# Mutating a minibinder against a DUF951 protein

The target was a DUF951 domain-containing protein from Clostridia.

Target sequence: MSRIVRFSAGDILELKKTHPCGTSRFSVLRTGSTVRIICLGCGRDMTLEREKLERAIKKVTPVSHGEDENEPSGDKKDRKDGEI

Starting binder: SPPPNIMEVLFYAWLLEFMDPEEAIRLTRQAAREQFSEEAGEWAARMARRVAEEGGEEAMRRFMREFERRFLPQ

Co-folded model of the target and the binder:
């Protein structure tokens, strides 16, 4: 229960509920106080409140770094240098 | 000139759980109005508000099914 959901631009999010197009997978385009994502099934983008999106996430698939971001280590060199 | 896109309406209704409900209702109404008709917009707004008040997956699925039945051509 102490898991923290973290994600960056480029990551794939799987949400708890299925989008009307039939998929539950979304790609993160931009993060910030709001988060812009794109549905991988139909290509629609949307801008959601970060906190509400975080509560709806079932799984995050990192695109640029294989290290699990649930760890409290906090040192994510690839996240800052590699893809942005 | 393109055919009405029901997915626009269902998509914004789906957002009811991810944003301020009043904003999601407004977007749903606008999408239904633009894609179908003023009547569809009014109906969609009323039903989306009921989904926001009742909550739950069943209310949302009923909205989606009923909208499809009412406004999609056979």
């Amino acid at each position: 229960m102490s898991r923290i959901v973290r994600f960056s631009a480029g990551d794939i999010l799987e949400l708890k509920k299925t989008h009307p197009c039939g998929t539950s997978r979304f790609s993160v385009l931009r993060t910030g106080s709001t988060v812009r994502i794109i549905c991988l099934g139909c290509g629609r983008d949307m801008t959601l409140e970060r906190e509400k999106l975080e509560r709806a996430i079932k799984k995050v698939t990192p695109v640029s770094h294989g290290e699990d971001e649930n760890e409290p280590s906090g040192d994510k060199k690839d996240r800052k240098d590699g893809e942005i | 000139s393109p055919p009405p896109n029901i997915m626009e309406v269902l998509f914004y209704a789906w957002l009811l759980e991810f944003m301020d409900p009043e904003e999601a209702i407004r977007l749903t109404r606008q999408a239904a109005r633009e894609q179908f008709s003023e009547e569809a917009g009014e109906w969609a707004a009323r039903m989306a508000r009921r989904v926001a008040e009742e909550g739950g997956e069943e209310a949302m699925r009923r909205f989606m099914r009923e909208f499809e039945r009412r406004f999609l051509p056979q």

All structures and changes in binding described here were predicted, not measured.

## 1. Met7→Asn

Met7, in the binder's first helix, rested against target Pro20 and Cys21. With asparagine there, the mutant was expected to be a weaker binder than the starting design, which remained the current lead. No reliable complex emerged, perhaps because a short polar side chain covered these nonpolar residues poorly.

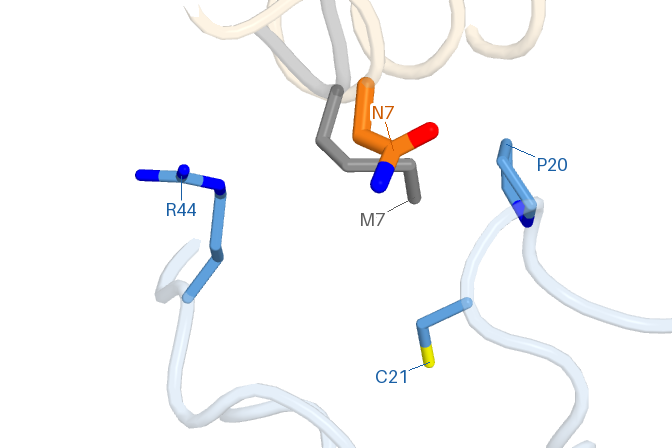
Met7→Asn overlaid on the earlier pose, with the old side chain gray, the new one orange, and target Pro20, Cys21 and Arg44 blue. These views use one predicted model apiece and draw its polar contacts as dashes; some don't hold up in repeat predictions, and the text doesn't count them.

## 2. Trp14→Thr

Binder Trp14 contacted target Leu15, His19, Pro20, Phe26 and Met46, and hydrogen-bonded to the backbone of Thr18. Threonine was expected to make a weaker binder. The mutant could not be placed confidently, probably because threonine was too small to replace the indole ring.

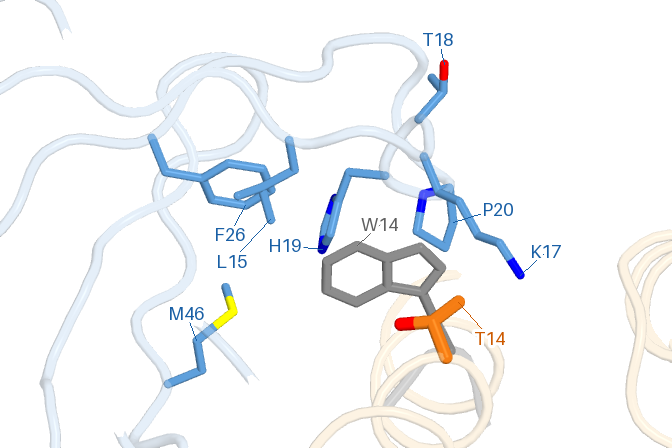
Trp14→Thr overlaid on the earlier pose, near target His19, Pro20, Phe26 and Met46.

## 3. Glu57→Arg and Met64→Leu

In the binder's fourth helix, Glu57 grazed target Lys17 and Met64 grazed target Pro20. The prediction was a weaker binder, with no dependable pose. Arginine may have repelled the lysine, but neither mutation was tested alone.

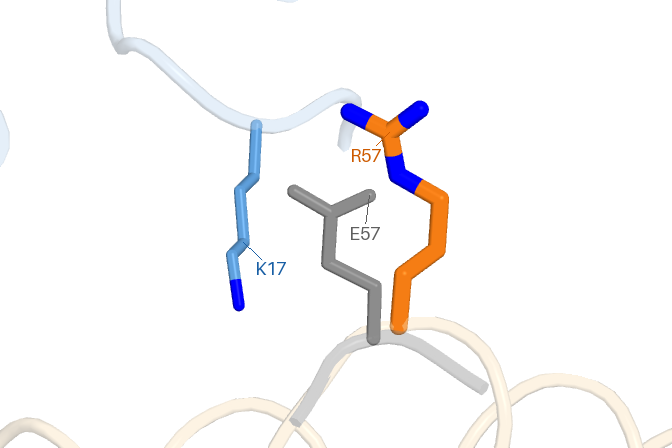
Glu57→Arg overlaid on the earlier pose, beside target Lys17.

## 4. Phe11→Leu and Glu17→Val

Binder Phe11 lay against target His19, Arg44 and Met46, while binder Glu17 formed a salt bridge with target Lys17. This mutant was expected to be a weaker binder. Its placement was uncertain, and losing the aromatic ring, the charge pair or both could have been responsible.

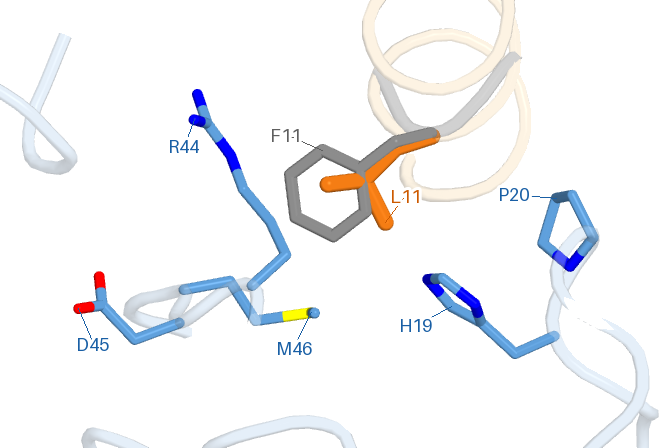
Phe11→Leu near target His19, Arg44 and Met46.

## 5. Leu10→Tyr and Met19→Ile

Binder Leu10 touched target Pro20, and Met19, in the loop after the first helix, brushed target Glu49 and Lys52. Expected to be a stronger binder, the double mutant became the current lead. Tyr10 kept the proline contact, while Ile19 met target Leu48 and made a backbone hydrogen bond to target Lys52. The loop may have been better seated, although the tyrosine could also have contributed.

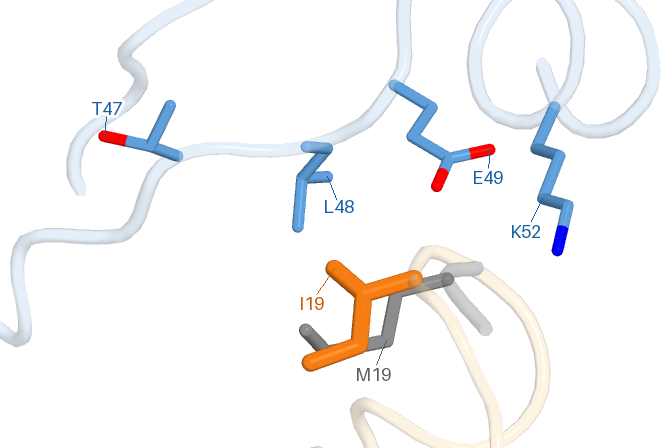
Met19→Ile near target Leu48, Glu49 and Lys52.

## 6. Leu15→Phe and Gly56→Met

The binder's Leu15 only skimmed target Met46 and Leu48, as its loop residue Gly56 did target Lys17. A much weaker binder was predicted, without a convincing complex. The ring may have crowded the interface, or the loop may have needed glycine's flexibility.

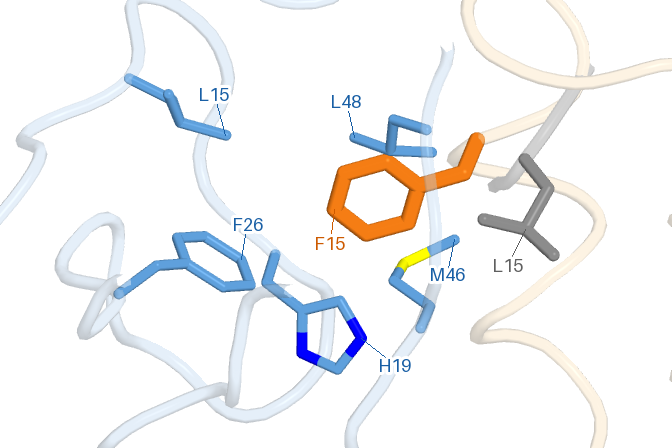
Binder Leu15→Phe near target Phe26, Met46 and Leu48.

## 7. Leu15→Met

Binder Leu15, at the edge of target Met46 and Leu48, was next mutated alone. The result was expected to be a much weaker binder. No trustworthy pose was found, and leucine's slight contacts did not explain so large an effect.

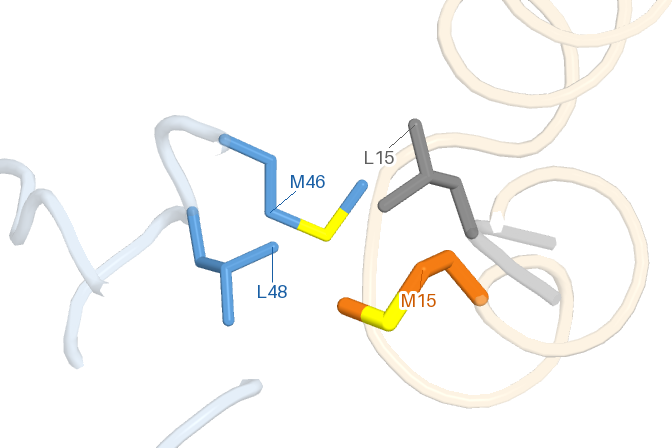
Binder Leu15→Met beside target Met46 and Leu48.

## 8. Phe11→Tyr

In the current lead, Phe11 contacted target His19, Pro20 and Arg44. Adding a hydroxyl was expected to give a much stronger binder, and the mutation was carried forward. Tyr11 retained those neighbors and also reached target Cys42, suggesting that a longer ring with a polar tip suited this partly polar patch.

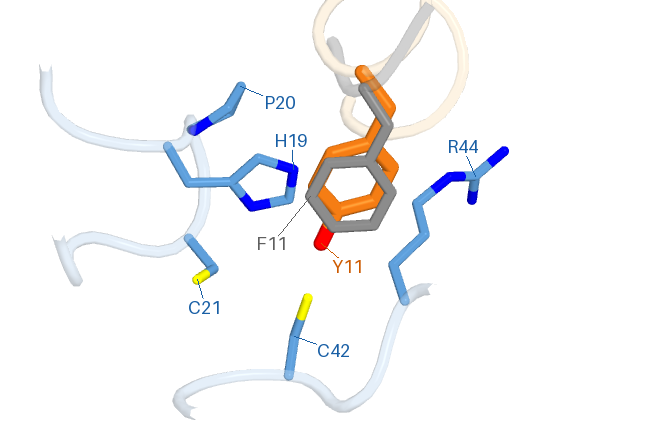
Phe11→Tyr among target His19, Pro20, Cys42 and Arg44.

## 9. Leu15→Pro and Phe18→Leu

Binder Leu15 lightly touched target Leu48. Binder Phe18 nestled among target Leu15, Leu48, Leu53 and Ala56, and its backbone hydrogen-bonded to that of target Glu49. The mutant was expected to be a much weaker binder and had no well-defined pose. Proline probably distorted the helix, and leucine may have underfilled the hydrophobic pocket.

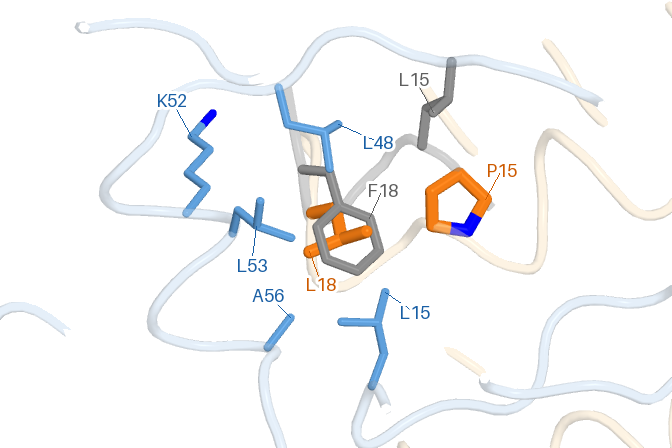
Binder Leu15→Pro and Phe18→Leu near target Leu48, Leu53 and Ala56.

## 10. Tyr11→His and Leu15→Met

Binder Tyr11 contacted target His19, Pro20, Cys42 and Arg44, whereas binder Leu15 just reached target Leu48. Together the mutations were expected to yield a stronger binder, and both entered the current lead. His11 hydrogen-bonded to target His19 and lay against Arg44 and Met46. Met15 grazed target Met46, Thr47 and Leu48, and binder Met7 regained contact with target Cys21. Because Leu15→Met had fared badly alongside Phe11, its effect probably depended on position 11, one helical turn away.

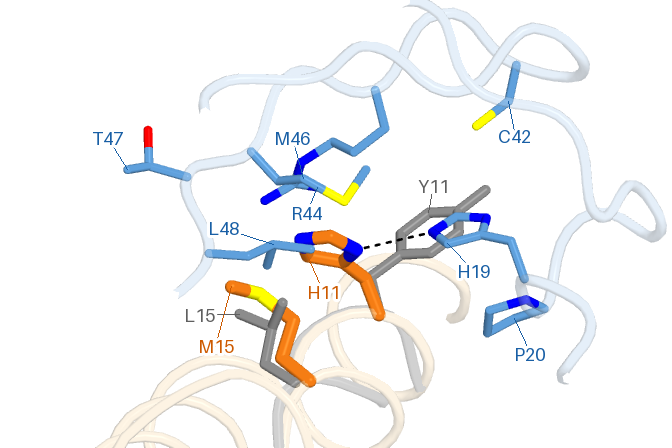
Binder Tyr11→His and Leu15→Met near target His19, Arg44, Met46 and Leu48.

## 11. Phe18→Glu and Gly55→Trp

Binder Phe18 occupied the hydrophobic pocket around target Leu48, while Gly55, in a binder loop, had no consistent target contact. This pair was expected to make a much weaker binder. The complex could not be modelled reliably. Burying a charge among leucines was a likely cost, though the bulky tryptophan may also have disturbed its loop.

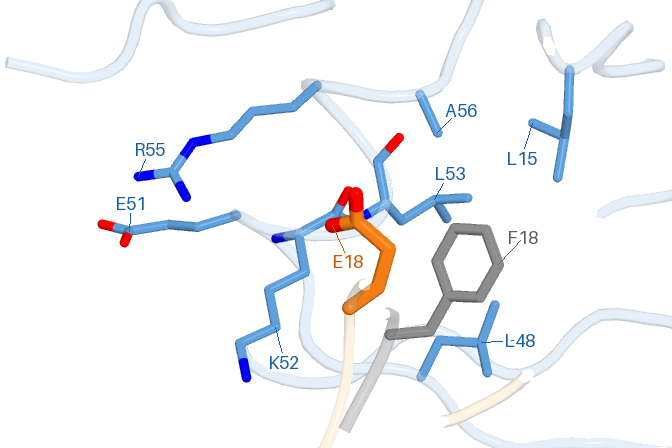
Phe18→Glu overlaid on the earlier pose, near target Leu15, Leu48, Leu53 and Ala56.

## 12. Met7→Tyr and Ile19→Arg

Binder Met7 covered target Pro20 and Cys21, and binder Ile19 engaged target Leu48 and Lys52. A much weaker binder was expected. Tyr7 touched only the proline, while Arg19 kept isoleucine's contacts and added a hydrogen bond to the backbone of target Thr47. That bond apparently did not offset the lost cysteine contact or the cost of a charge beside nonpolar surface.

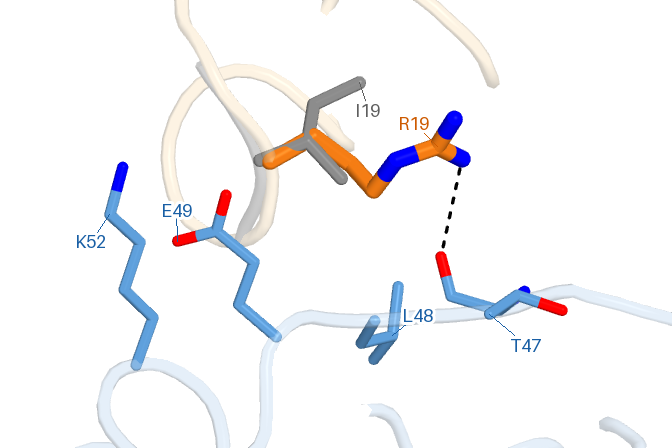
Ile19→Arg near target Thr47, Leu48 and Lys52.

## 13. Tyr10→Ile and Gly56→Tyr

Binder Tyr10 leaned on target Pro20, and binder Gly56 scarcely met target Lys17. The mutant was predicted to be a weaker binder. Both replacements kept the same partners, so the contacts left the decline unexplained.

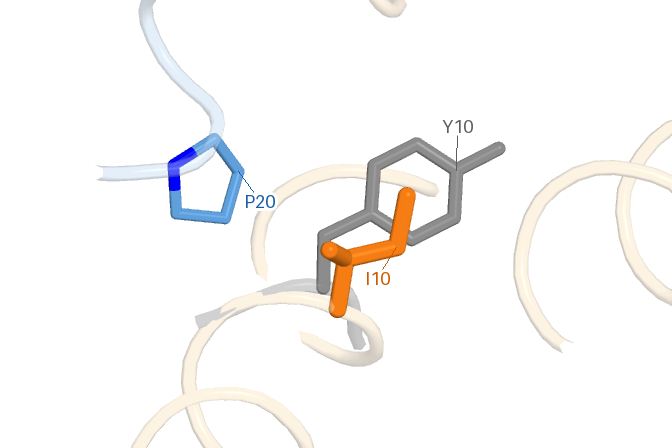
Tyr10→Ile beside target Pro20.

## 14. Phe18→Leu

Binder Phe18, which spanned target Leu15, Leu48, Leu53 and Ala56, was mutated on its own. Leucine was expected to give a weaker binder. It reached only Leu48, and the binder's backbone hydrogen bonds to target Glu49 (from position 18) and Lys52 (from Ile19) disappeared. The ring therefore seemed both to fill the pocket and to position the adjoining loop.

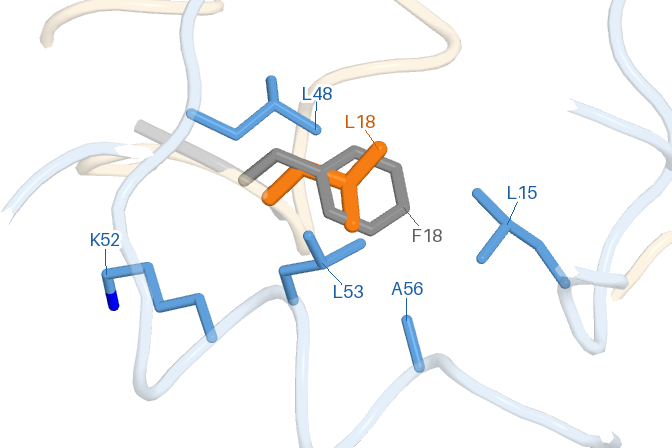
Phe18→Leu among target Leu15, Leu48, Leu53 and Ala56.

## 15. Trp14→Ser

Binder Trp14 still bridged the target's Thr18–Pro20 loop and its Leu15, Phe26 and Met46. With serine, the expectation was a much weaker binder. As with threonine, no credible pose remained, suggesting that a small polar residue could not replace this anchor.

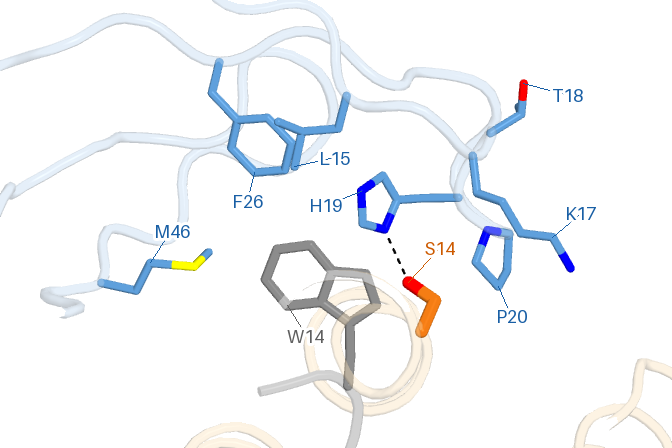
Trp14→Ser near target Thr18, His19, Pro20, Phe26 and Met46.

## 16. His11→Tyr and Asp20→Glu

Binder His11 hydrogen-bonded to target His19, and the binder's loop residue Asp20 made a backbone hydrogen bond to target Glu49. The mutant was expected to be a much weaker binder. Tyr11 recovered its earlier contacts but lacked the bond to His19, while Glu20 kept its backbone bond but brought its negative charge close to Glu49. Since tyrosine had helped before, charge repulsion or a poor match with binder Met15 was plausible, but the causes were not separated.

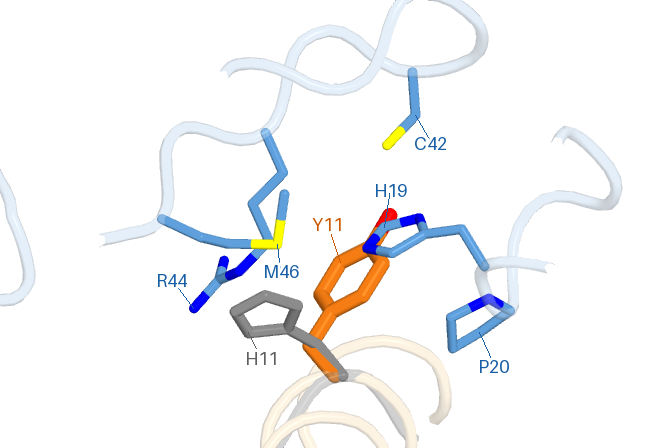
His11→Tyr near target His19, Cys42, Arg44 and Met46.

## What the predictions favored

The best design was mutant 10, which carried Leu10→Tyr, Phe11→His, Leu15→Met and Met19→Ile relative to the start. It was expected to be a much stronger binder than the starting design, and its interface was modelled with confidence.

Final binder: SPPPNIMEVYHYAWMLEFIDPEEAIRLTRQAAREQFSEEAGEWAARMARRVAEEGGEEAMRRFMREFERRFLPQ

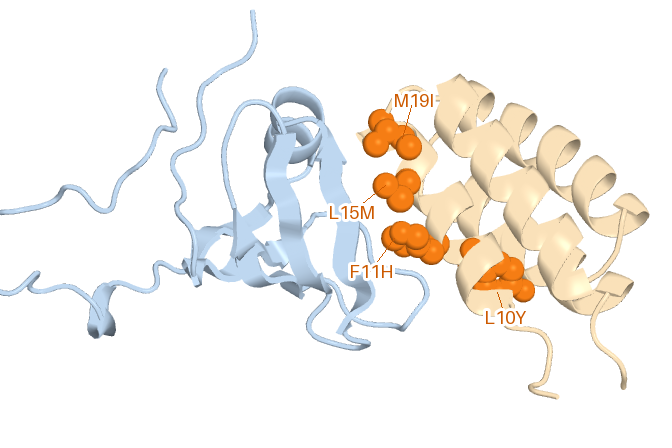
The final complex, with the target pale blue, the binder pale orange and side chains that differ from the start as orange spheres.

The binder's first helix and the following loop carried most of the interface. The predictions favored large aromatic anchors: Trp14 between target Pro20 and Met46, and Phe18 in the target's leucine-rich pocket. At binder position 11 they favored a ring with a polar group, either tyrosine paired with Leu15 or, better, histidine paired with Met15.

Around these anchors, the favored design covered target Pro20 with Met7, Tyr10 and Met64, and set Ile19 against target Leu48, with backbone hydrogen bonds to target Glu49 and Lys52. Its acidic Glu8 and Glu17 paired with target Arg44 and Lys17, respectively.

The predictions argued against small polar residues at binder positions 7 and 14, a smaller side chain at 18, and changing 15 without regard to 11. Less certainly, because the evidence came from double mutants, they also disfavored glutamate at 18 or 20, arginine at 19 or 57, and bulky replacements for Gly55 and Gly56.